# What makes a minibinder fit the Lys42–Ser70 face of a Cro/CI family regulator?

The target is a Cro/CI family transcriptional regulator from the Pseudomonas syringae group, possibly one domain of it. The binder is a 69-residue minibinder made of three helices. Every structure and outcome here is a model's prediction; nothing has been measured in a lab.

Target sequence: MQNFGERLIEERRKSALSQSEFAAMGGVRANAQANYEMGKRKPKLDYLAAIAKGGVDVLYVVTGQHVPVSSTGLNVREVEVIQDFRKLNDGDQRAVERISSSLPKHGPVPTRPALSNHVSENSSLI

Starting binder: SEEERESERFRPIRQQIERALEQAEGDPELRARVERPLQAMIDYFEELEEEEPDEDTEMFIRFLKALLA

Modelled complex:
Amino acid sequence: MQNFGERLIEERRKSALSQSEFAAMGGVRANAQANYEMGKRKPKLDYLAAIAKGGVDVLYVVTGQHVPVSSTGLNVREVEVIQDFRKLNDGDQRAVERISSSLPKHGPVPTRPALSNHVSENSSLI
Amino acid sequence: SEEERESERFRPIRQQIERALEQAEGDPELRARVERPLQAMIDYFEELEEEEPDEDTEMFIRFLKALLA
């Protein structure tokens, strides 16, 4: 089952609108908005167009994929990962490469690489 | 008229899609990455149309399919 409801919640949080304010932007009542956010009903074209007018990334809400932002086919998330990678020293870059190559290519991003390196080195200095 | 008002109503969502295709112009790898979300969006609206037929949704599906042609 799709996570469009979770993605819709993400977009609402970015807008800083309450559930009922976001619903009004989409032209629906608060209970309809709640049903969308729980994944109980699929939003229709009129609703999606209305929130798109308010700046919501509707392609992401519907498909789970962000619009590409570069001619190389990279999206904003991917560009940020590359920029962060370039700031790492050689040892940490190799650690990221080993983790990336060893992980299943269908799962969520693990949280481990930054925490395990920084916690073990810096915990005694504080 | 009414057709102009309907075009205005859906312009924000149409522009999001057109911008994605414009960014992919001349780049086959980027084009492929845009086409998958567009097909997923077609599937989404075809499911809605199957459950509850709607003329605006049907026209929007045609718009999306024309972009992939």
């Amino acid at each position: 089952m799709q996570n469009f409801g979770e993605r819709l919640i993400e977009e609402r949080r970015k807008s800083a609108l309450s559930q009922s304010e976001f619903a009004a932007m989409g032209g629906v009542r608060a209970n309809a908005q709640a049903n969308y956010e729980m994944g109980k009903r699929k939003p229709k074209l009129d609703y999606l167009a209305a929130i798109a007018k308010g700046g919501v990334d509707v392609l992401y809400v519907v498909t789970g994929q962000h619009v590409p932002v570069s001619s190389t086919g990279l999206n904003v998330r991917e560009v940020e990962v590359i920029q962060d990678f370039r700031k790492l020293n050689d040892g940490d870059q190799r650690a990221v490469e080993r983790i990336s190559s060893s992980l299943p290519k269908h799962g969520p991003v693990p949280t481990r690489p930054a925490l395990s390196n920084h916690v073990s080195e810096n915990s005694s200095l504080i | 008229s009414e057709e102009e008002r309907e075009s205005e109503r859906f312009r924000p969502i149409r522009q999001q899609i057109e911008r994605a295709l414009e960014q992919a112009e001349g780049d086959p790898e980027l084009r492929a990455r845009v086409e998958r979300p567009l097909q997923a969006m077609i599937d989404y609206f075809e499911e809605l149309e199957e459950e509850e037929p709607d003329e605006d949704t049907e026209m929007f599906i045609r718009f999306l399919k024309a972009l992939l042609a």

The site runs from target Lys42 to Ser70: two helical stretches and the loops beside them. Leu45, Leu48, Ala49, Val58, Leu59 and Val62 offer a greasy surface, edged by charged Lys42, Lys44, Asp46 and Lys53. Binder helix 1 lays Phe10 and Ile13 on the first stretch, while Gln16 hydrogen-bonds to the target backbone at Val56 and Val58. Helix 2 brings Met41, Tyr44 and Phe45. Salt bridges join binder Arg9 to target Asp46, Glu47 to Lys42, and Glu52 to Lys44.

Each design below changes the working design, meaning the best one so far.

## 1. F10Y + L30Q + F45I

This design scores below the working design, which stays as it is. In helix 1, Phe10 packs on target Leu45, Asp46 and Ala49; Tyr10 loses Ala49. In helix 2, Leu30 covers Pro68 and Ser70, but Gln30 only grazes Pro68, and Ile45 keeps Leu45 without Phe45's hold on Leu48. Less greasy contact plausibly explains the drop, though the three mutations can't be separated.

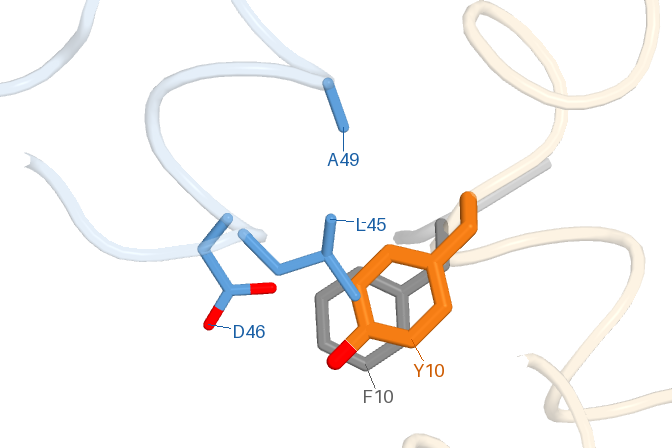
Close-up of F10Y beside target Leu45, Asp46 and Ala49, with the old side chain gray, the new one orange and the target's residues blue. Throughout, dashed lines are the polar contacts of just the one model drawn; the text follows the consensus of the predictions, so the two can differ.

## 2. A20F + P37N

Predicted binding is essentially unchanged, so this pair isn't carried forward. Ala20, in helix 1, touches target Val67; the larger Phe20 reaches Leu59 as well. In helix 2, Pro37 packs on Leu59, Thr63 and Gln65. Asn37 keeps Leu59, swaps Thr63 for Val67, and its side chain hydrogen-bonds to the backbone of Gln65. The gains and losses may simply offset each other.

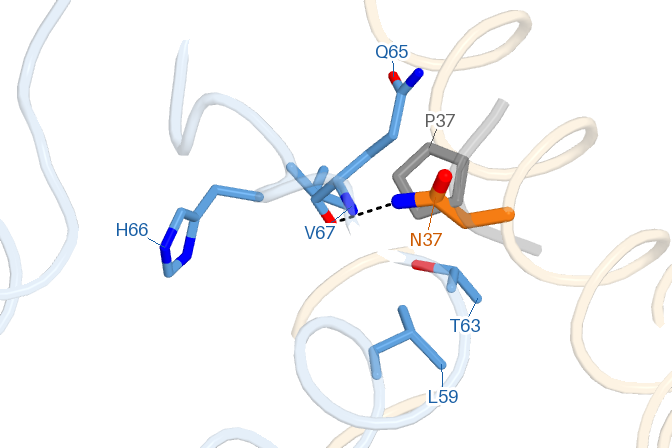
Close-up of P37N, with target Leu59, Thr63, Gln65, His66 and Val67 drawn.

## 3. F10W + E47Q

By the model, this design is less likely to bind than the working design, which is kept. Trp10 is bigger than Phe10 yet touches only target Leu45, losing Asp46 and Ala49. On helix 2, Glu47 has a salt bridge with target Lys42; neutral Gln47 has a hydrogen bond instead. Losing a charge pair next to a lysine probably costs something, but the Trp10 change could matter as much.

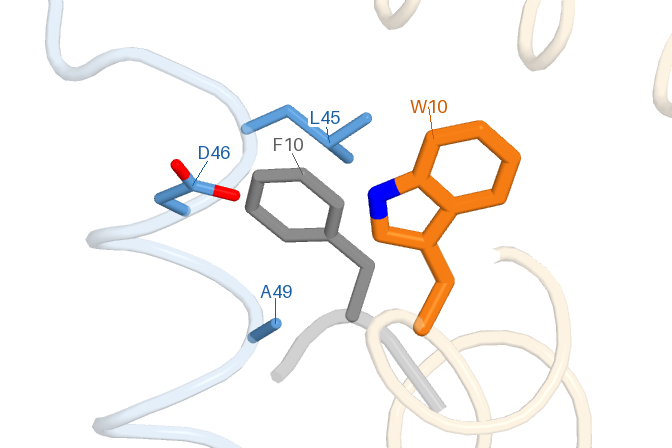
Close-up of F10W, with target Leu45, Asp46 and Ala49 drawn.

## 4. F10Y + Q23A + A40R

This design is superior by the score and becomes the working design. Tyr10 keeps all of Phe10's packing on target Leu45, Asp46 and Ala49, and adds a hydrogen bond to Asp46. Near the end of helix 1, Gln23 only brushes Val69, and Ala23 has no steady contact. In helix 2, Arg40 packs on Thr63 just as Ala40 does. The tyrosine's polar group next to an aspartate is the clearest gain in the contacts, but the three mutations arrive together and none can claim the credit alone.

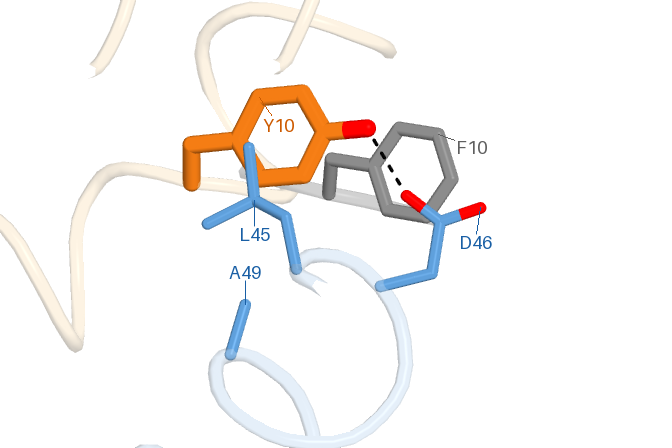
Close-up of F10Y, with target Leu45, Asp46 and Ala49 drawn.

## 5. L38F + L48Y + E52P

Computed binding goes down sharply, and the working design stays. In helix 2, Phe38 packs on target Leu59, which Leu38 hardly reaches, and Tyr48 keeps Leu48's contact with Lys42. In the loop after that helix, Pro52 can't replace Glu52's salt bridge with Lys44. Glu47 also loses its salt bridge with Lys42, while the backbone of Tyr44 gains a hydrogen bond to that lysine. Two lost charge pairs are a likely part of the cost.

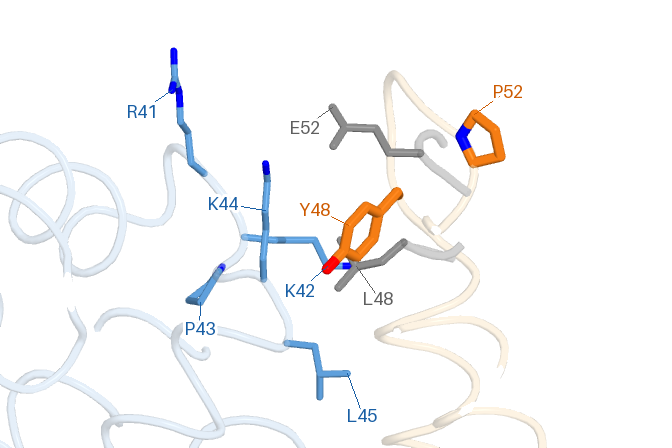
Close-up of L48Y and E52P, with target Arg41, Lys42, Pro43, Lys44 and Leu45 drawn.

## 6. R40G + L48V

This one is inferior by the score, so Arg40 and Leu48 stay. Both positions are in helix 2. Arg40 packs on target Thr63, whereas Gly40, with no side chain, only skims Val62 and Thr63. Val48 still packs on Lys42, as Leu48 does. Binder Arg36 picks up Gln65 and Glu52 adds packing on Lys44, yet the score falls. The missing side chain at 40 may contribute, though the pair doesn't isolate it.

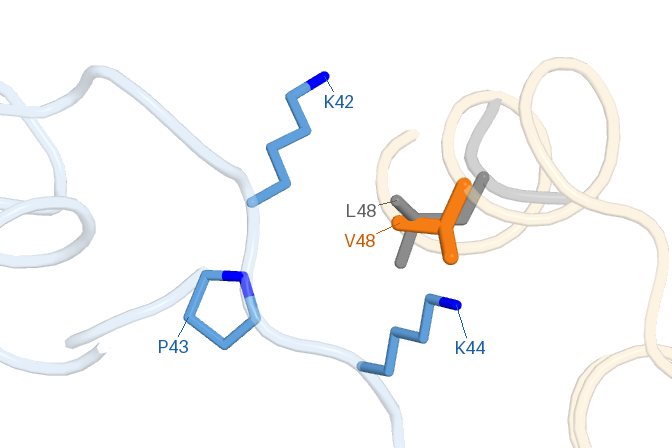
Close-up of L48V, with target Lys42, Pro43 and Lys44 drawn.

## 7. F45K + D56V + T57Y

Predicted binding is much reduced, and the working design is retained. Phe45, in helix 2, packs on target Leu45 and Leu48. Asp56, in helix 3, lies close to target Asp46, a like-charge pairing that Val56 would remove, and Thr57 just reaches Leu45. The model can't place this variant reliably, so its new contacts can't be read. A charged lysine facing two leucines is a reasonable suspect, but not a proven one.

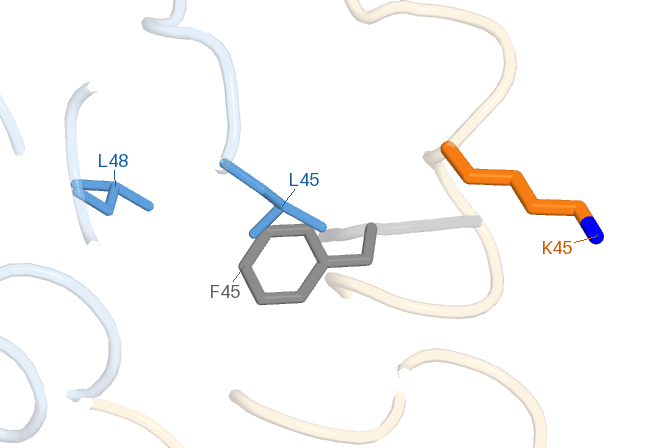
Close-up of F45K, with target Leu45 and Leu48 drawn.

## 8. P12K + I13A

The result scores far below the working design, which doesn't change. These neighbors sit in helix 1. Lys12 still packs on target Ala52 and Lys53, as Pro12 does, but now sets one positive charge near another. Ile13 fills against Leu48, Ala49 and Val58; Ala13 merely grazes Ala52 and Val58, and binder Met41 also lets go of Val58. Lost greasy contact is the likeliest reading, with the lysine a possible contributor.

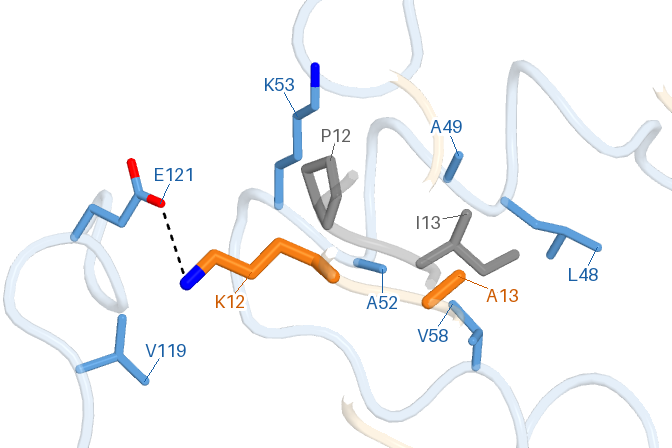
Close-up of P12K and I13A, with target Leu48, Ala49, Ala52, Lys53, Val58, Val119 and Glu121 drawn.

## 9. E25F + F45N + E47M

By the model, this design is much less likely to bind, and nothing is carried forward. Glu25 is in a loop with no steady target contact. Phe45 packs on target Leu45 and Leu48, and Glu47 pairs with Lys42. Asn45 is polar where the target is greasy, and Met47 has no charge to offer the lysine. Both changes look unfavorable, but the predicted placement is too uncertain to show what replaces the old contacts.

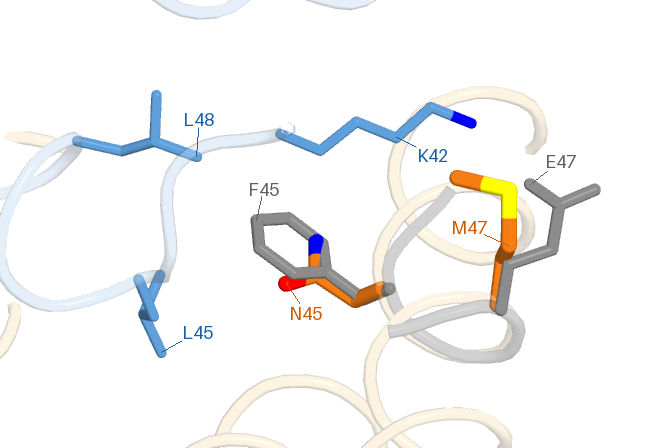
Close-up of F45N and E47M, with target Lys42, Leu45 and Leu48 drawn.

## 10. Y44D + T57Y

Computed binding drops a long way, and the working design holds. Tyr44, in helix 2, packs on target Lys42 and Val62, and its side chain hydrogen-bonds to the backbone of Pro43. Asp44 forms a salt bridge with Lys42 but gives up Val62 and Pro43. Tyr57 in helix 3 gains packing on Leu45. The whole binder shifts: Arg33 finds Gln65, while Pro37 and Arg40 lose contacts. One new charge pair apparently doesn't make up for the aromatic side chain.

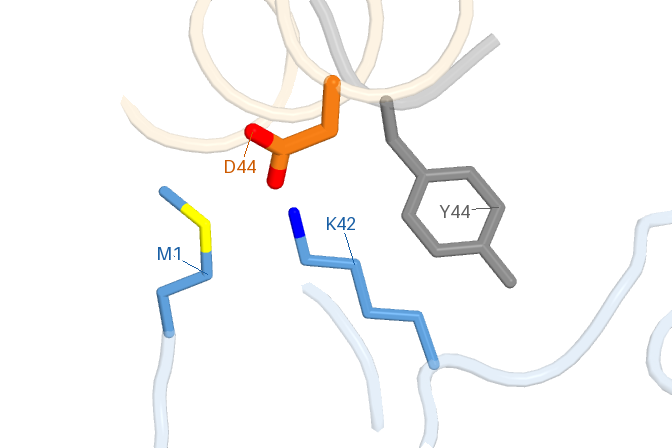
Close-up of Y44D, with the old binder laid onto the new pose and target Met1 and Lys42 drawn.

## 11. Q16R + G26Y + E52D

This design is far inferior by the score, so the working design remains. In helix 1, Gln16 hydrogen-bonds to the target backbone at Val56 and Val58. Arg16 abandons both, turning to Val76 and a salt bridge with Glu80, outside the original site. In the loops, Tyr26 touches nothing steadily, as with Gly26, and Asp52 keeps the salt bridge with Lys44. Losing Gln16's backbone hydrogen bonds is the most visible damage.

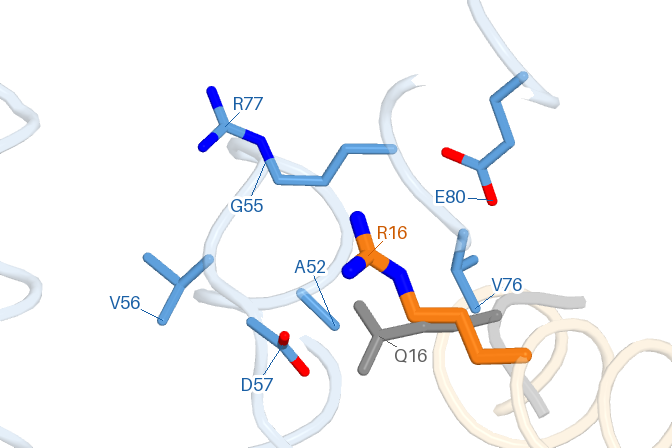
Close-up of Q16R, with target Ala52, Gly55, Val56, Asp57, Val76, Arg77 and Glu80 drawn.

## 12. Y10M + L38N + Y44Q

Predicted binding is greatly reduced, and both tyrosines stay. Tyr10 packs on target Leu45, Asp46 and Ala49 and hydrogen-bonds to Asp46; Met10 can pack but can't make that hydrogen bond through its side chain. Leu38 barely meets Leu59. Tyr44 covers Lys42 and Val62 and holds the backbone of Pro43, and Gln44 lacks its aromatic ring. The variant's placement isn't dependable, so the contacts don't say which change hurts most.

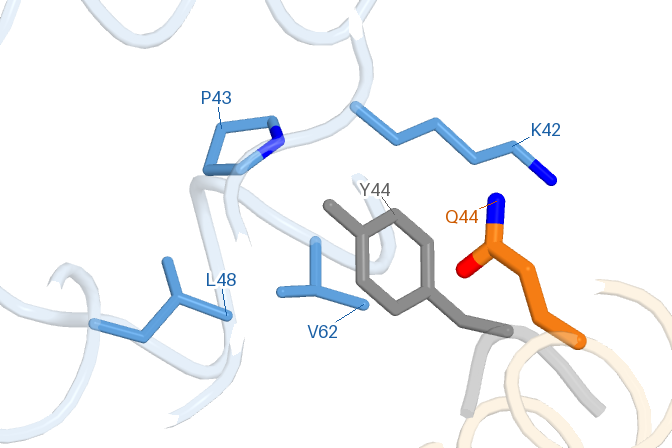
Close-up of Y44Q, laid onto the earlier design's pose, with target Lys42, Pro43, Leu48 and Val62 drawn.

## 13. I13E + F45M

Computed binding falls steeply, leaving the working design in place. Ile13 sits against target Leu48, Ala49 and Val58, and Glu13 has no steady contact at all. Met45 keeps Leu45 but not Leu48. The binder shifts, Tyr10 stops packing on Asp46, and Gln16 loses its hydrogen bonds to the backbone of Val56 and Val58. A negative charge is a poor match for that greasy patch, which may be what moves the binder.

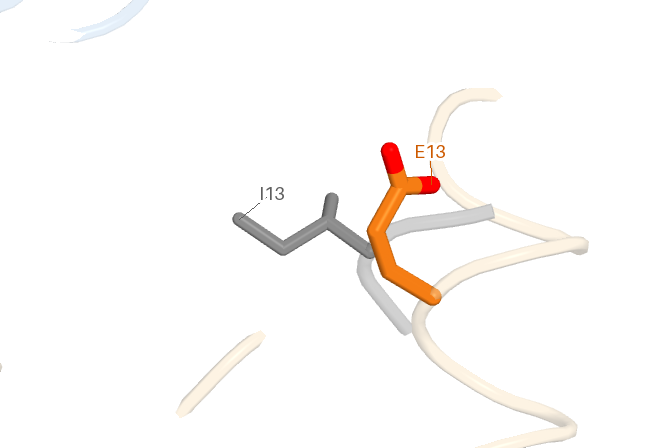
Close-up of I13E, with the old binder laid onto the new pose and no target residue close enough to be drawn.

## 14. E18R + P37A

This design scores above the working design and replaces it. Arg18, in helix 1, has no steady target contact, and neither does Glu18. Ala37, in helix 2, keeps Pro37's packing on target Thr63 and Gln65 but drops Leu59. Meanwhile Gln16 gains packing on Asp57 and Val58 and a hydrogen bond to the backbone of Leu59. That firmer hold by Gln16 fits the improvement, but the contacts don't show which mutation brings it about.

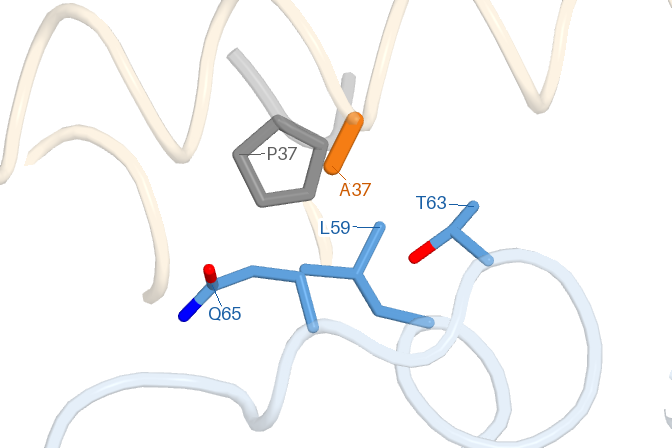
Close-up of P37A, with target Leu59, Thr63 and Gln65 drawn.

## 15. R9F + A20V + F60L

This design is far less likely to bind, by the model, and isn't adopted. Arg9, in helix 1, has a salt bridge with target Asp46; Phe9 touches nothing steadily. Val20 adds Leu59 to Ala20's contact with Val67, and Leu60 in helix 3 still packs on Leu45. Gln16 loses its packing on Asp57 and Val58 and its hydrogen bond at Leu59. The lost charge pair is a sensible partial explanation.

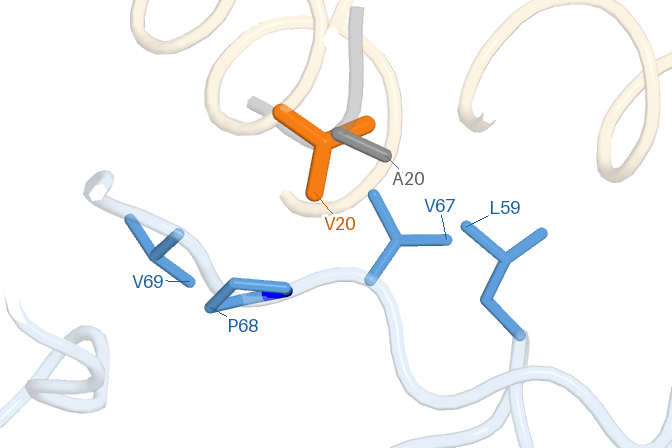
Close-up of A20V, with target Leu59, Val67, Pro68 and Val69 drawn.

## 16. I13P + A23G

Predicted binding is about level with the working design, so the pair isn't taken up. Pro13 keeps target Ala49 and Ala52 but loses Leu48 and Val58. Gly23 only skims Pro68 and Ser70, where Ala23 packs. Gln16 also gives up its contacts with Asp57 and Val58 and its hydrogen bond at Leu59. The contacts look poorer, and they don't explain why the score holds.

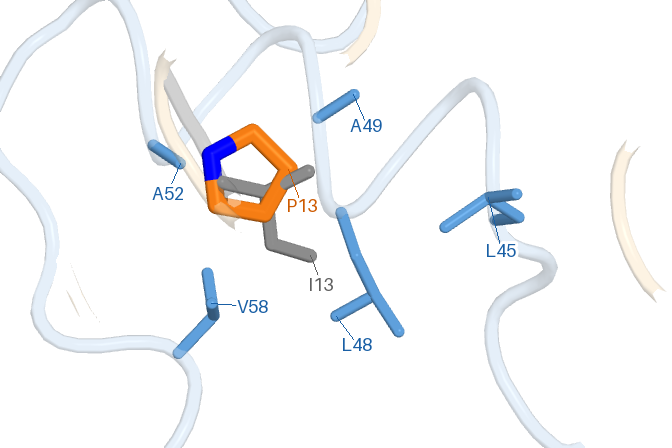
Close-up of I13P, with target Leu45, Leu48, Ala49, Ala52 and Val58 drawn.

## The overall best, and what this target wants

The best design is the one from design 14. It carries F10Y + E18R + Q23A + P37A + A40R relative to the start, and its predicted binding is far better.

Final binder: SEEERESERYRPIRQQIRRALEAAEGDPELRARVERALQRMIDYFEELEEEEPDEDTEMFIRFLKALLA

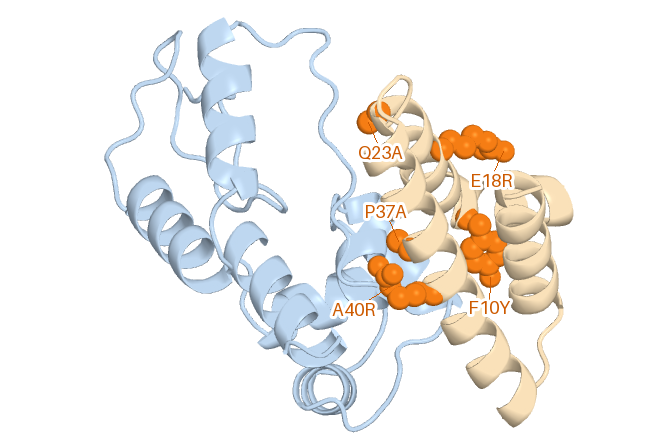
The whole final complex, with the target pale blue, the binder pale orange and the side chains that differ from the start shown as orange spheres.

The predictions favor a greasy core with well-placed polar contacts around it. At position 45, facing target Leu45 and Leu48, keep Phe: Ile, Met, Asn and Lys all appear in losing designs, always with other mutations. At 13, Ile suits the patch around Leu48, Ala49 and Val58. Ala and Glu accompany large losses, yet Pro comes out level, so the position isn't strictly closed to change.

At 10, Tyr can pack on Leu45 and Ala49 while hydrogen-bonding to Asp46. It features in the first improvement but also in a losing trio, so it helps only in the right company. Tyr44 looks worth keeping for Lys42, Val62 and the Pro43 backbone, as Asp and Gln both sit in much weaker designs. Gln16 suits the exposed backbone from Val56 to Leu59, and Arg there reaches away from it.

For charge, keep Arg9 opposite target Asp46, and acids at 47 and 52 opposite Lys42 and Lys44. Asp52 preserves its salt bridge even in a design that fails for other possible reasons. Around the edge, small Ala37 and the longer Arg40 are both in the best design, while Gly40 appears in a weaker one. Avoid charge against the leucines, lost salt bridges, and extra bulk that gives up existing contacts. Since most mutations were tried in groups, treat these as leanings to test one at a time.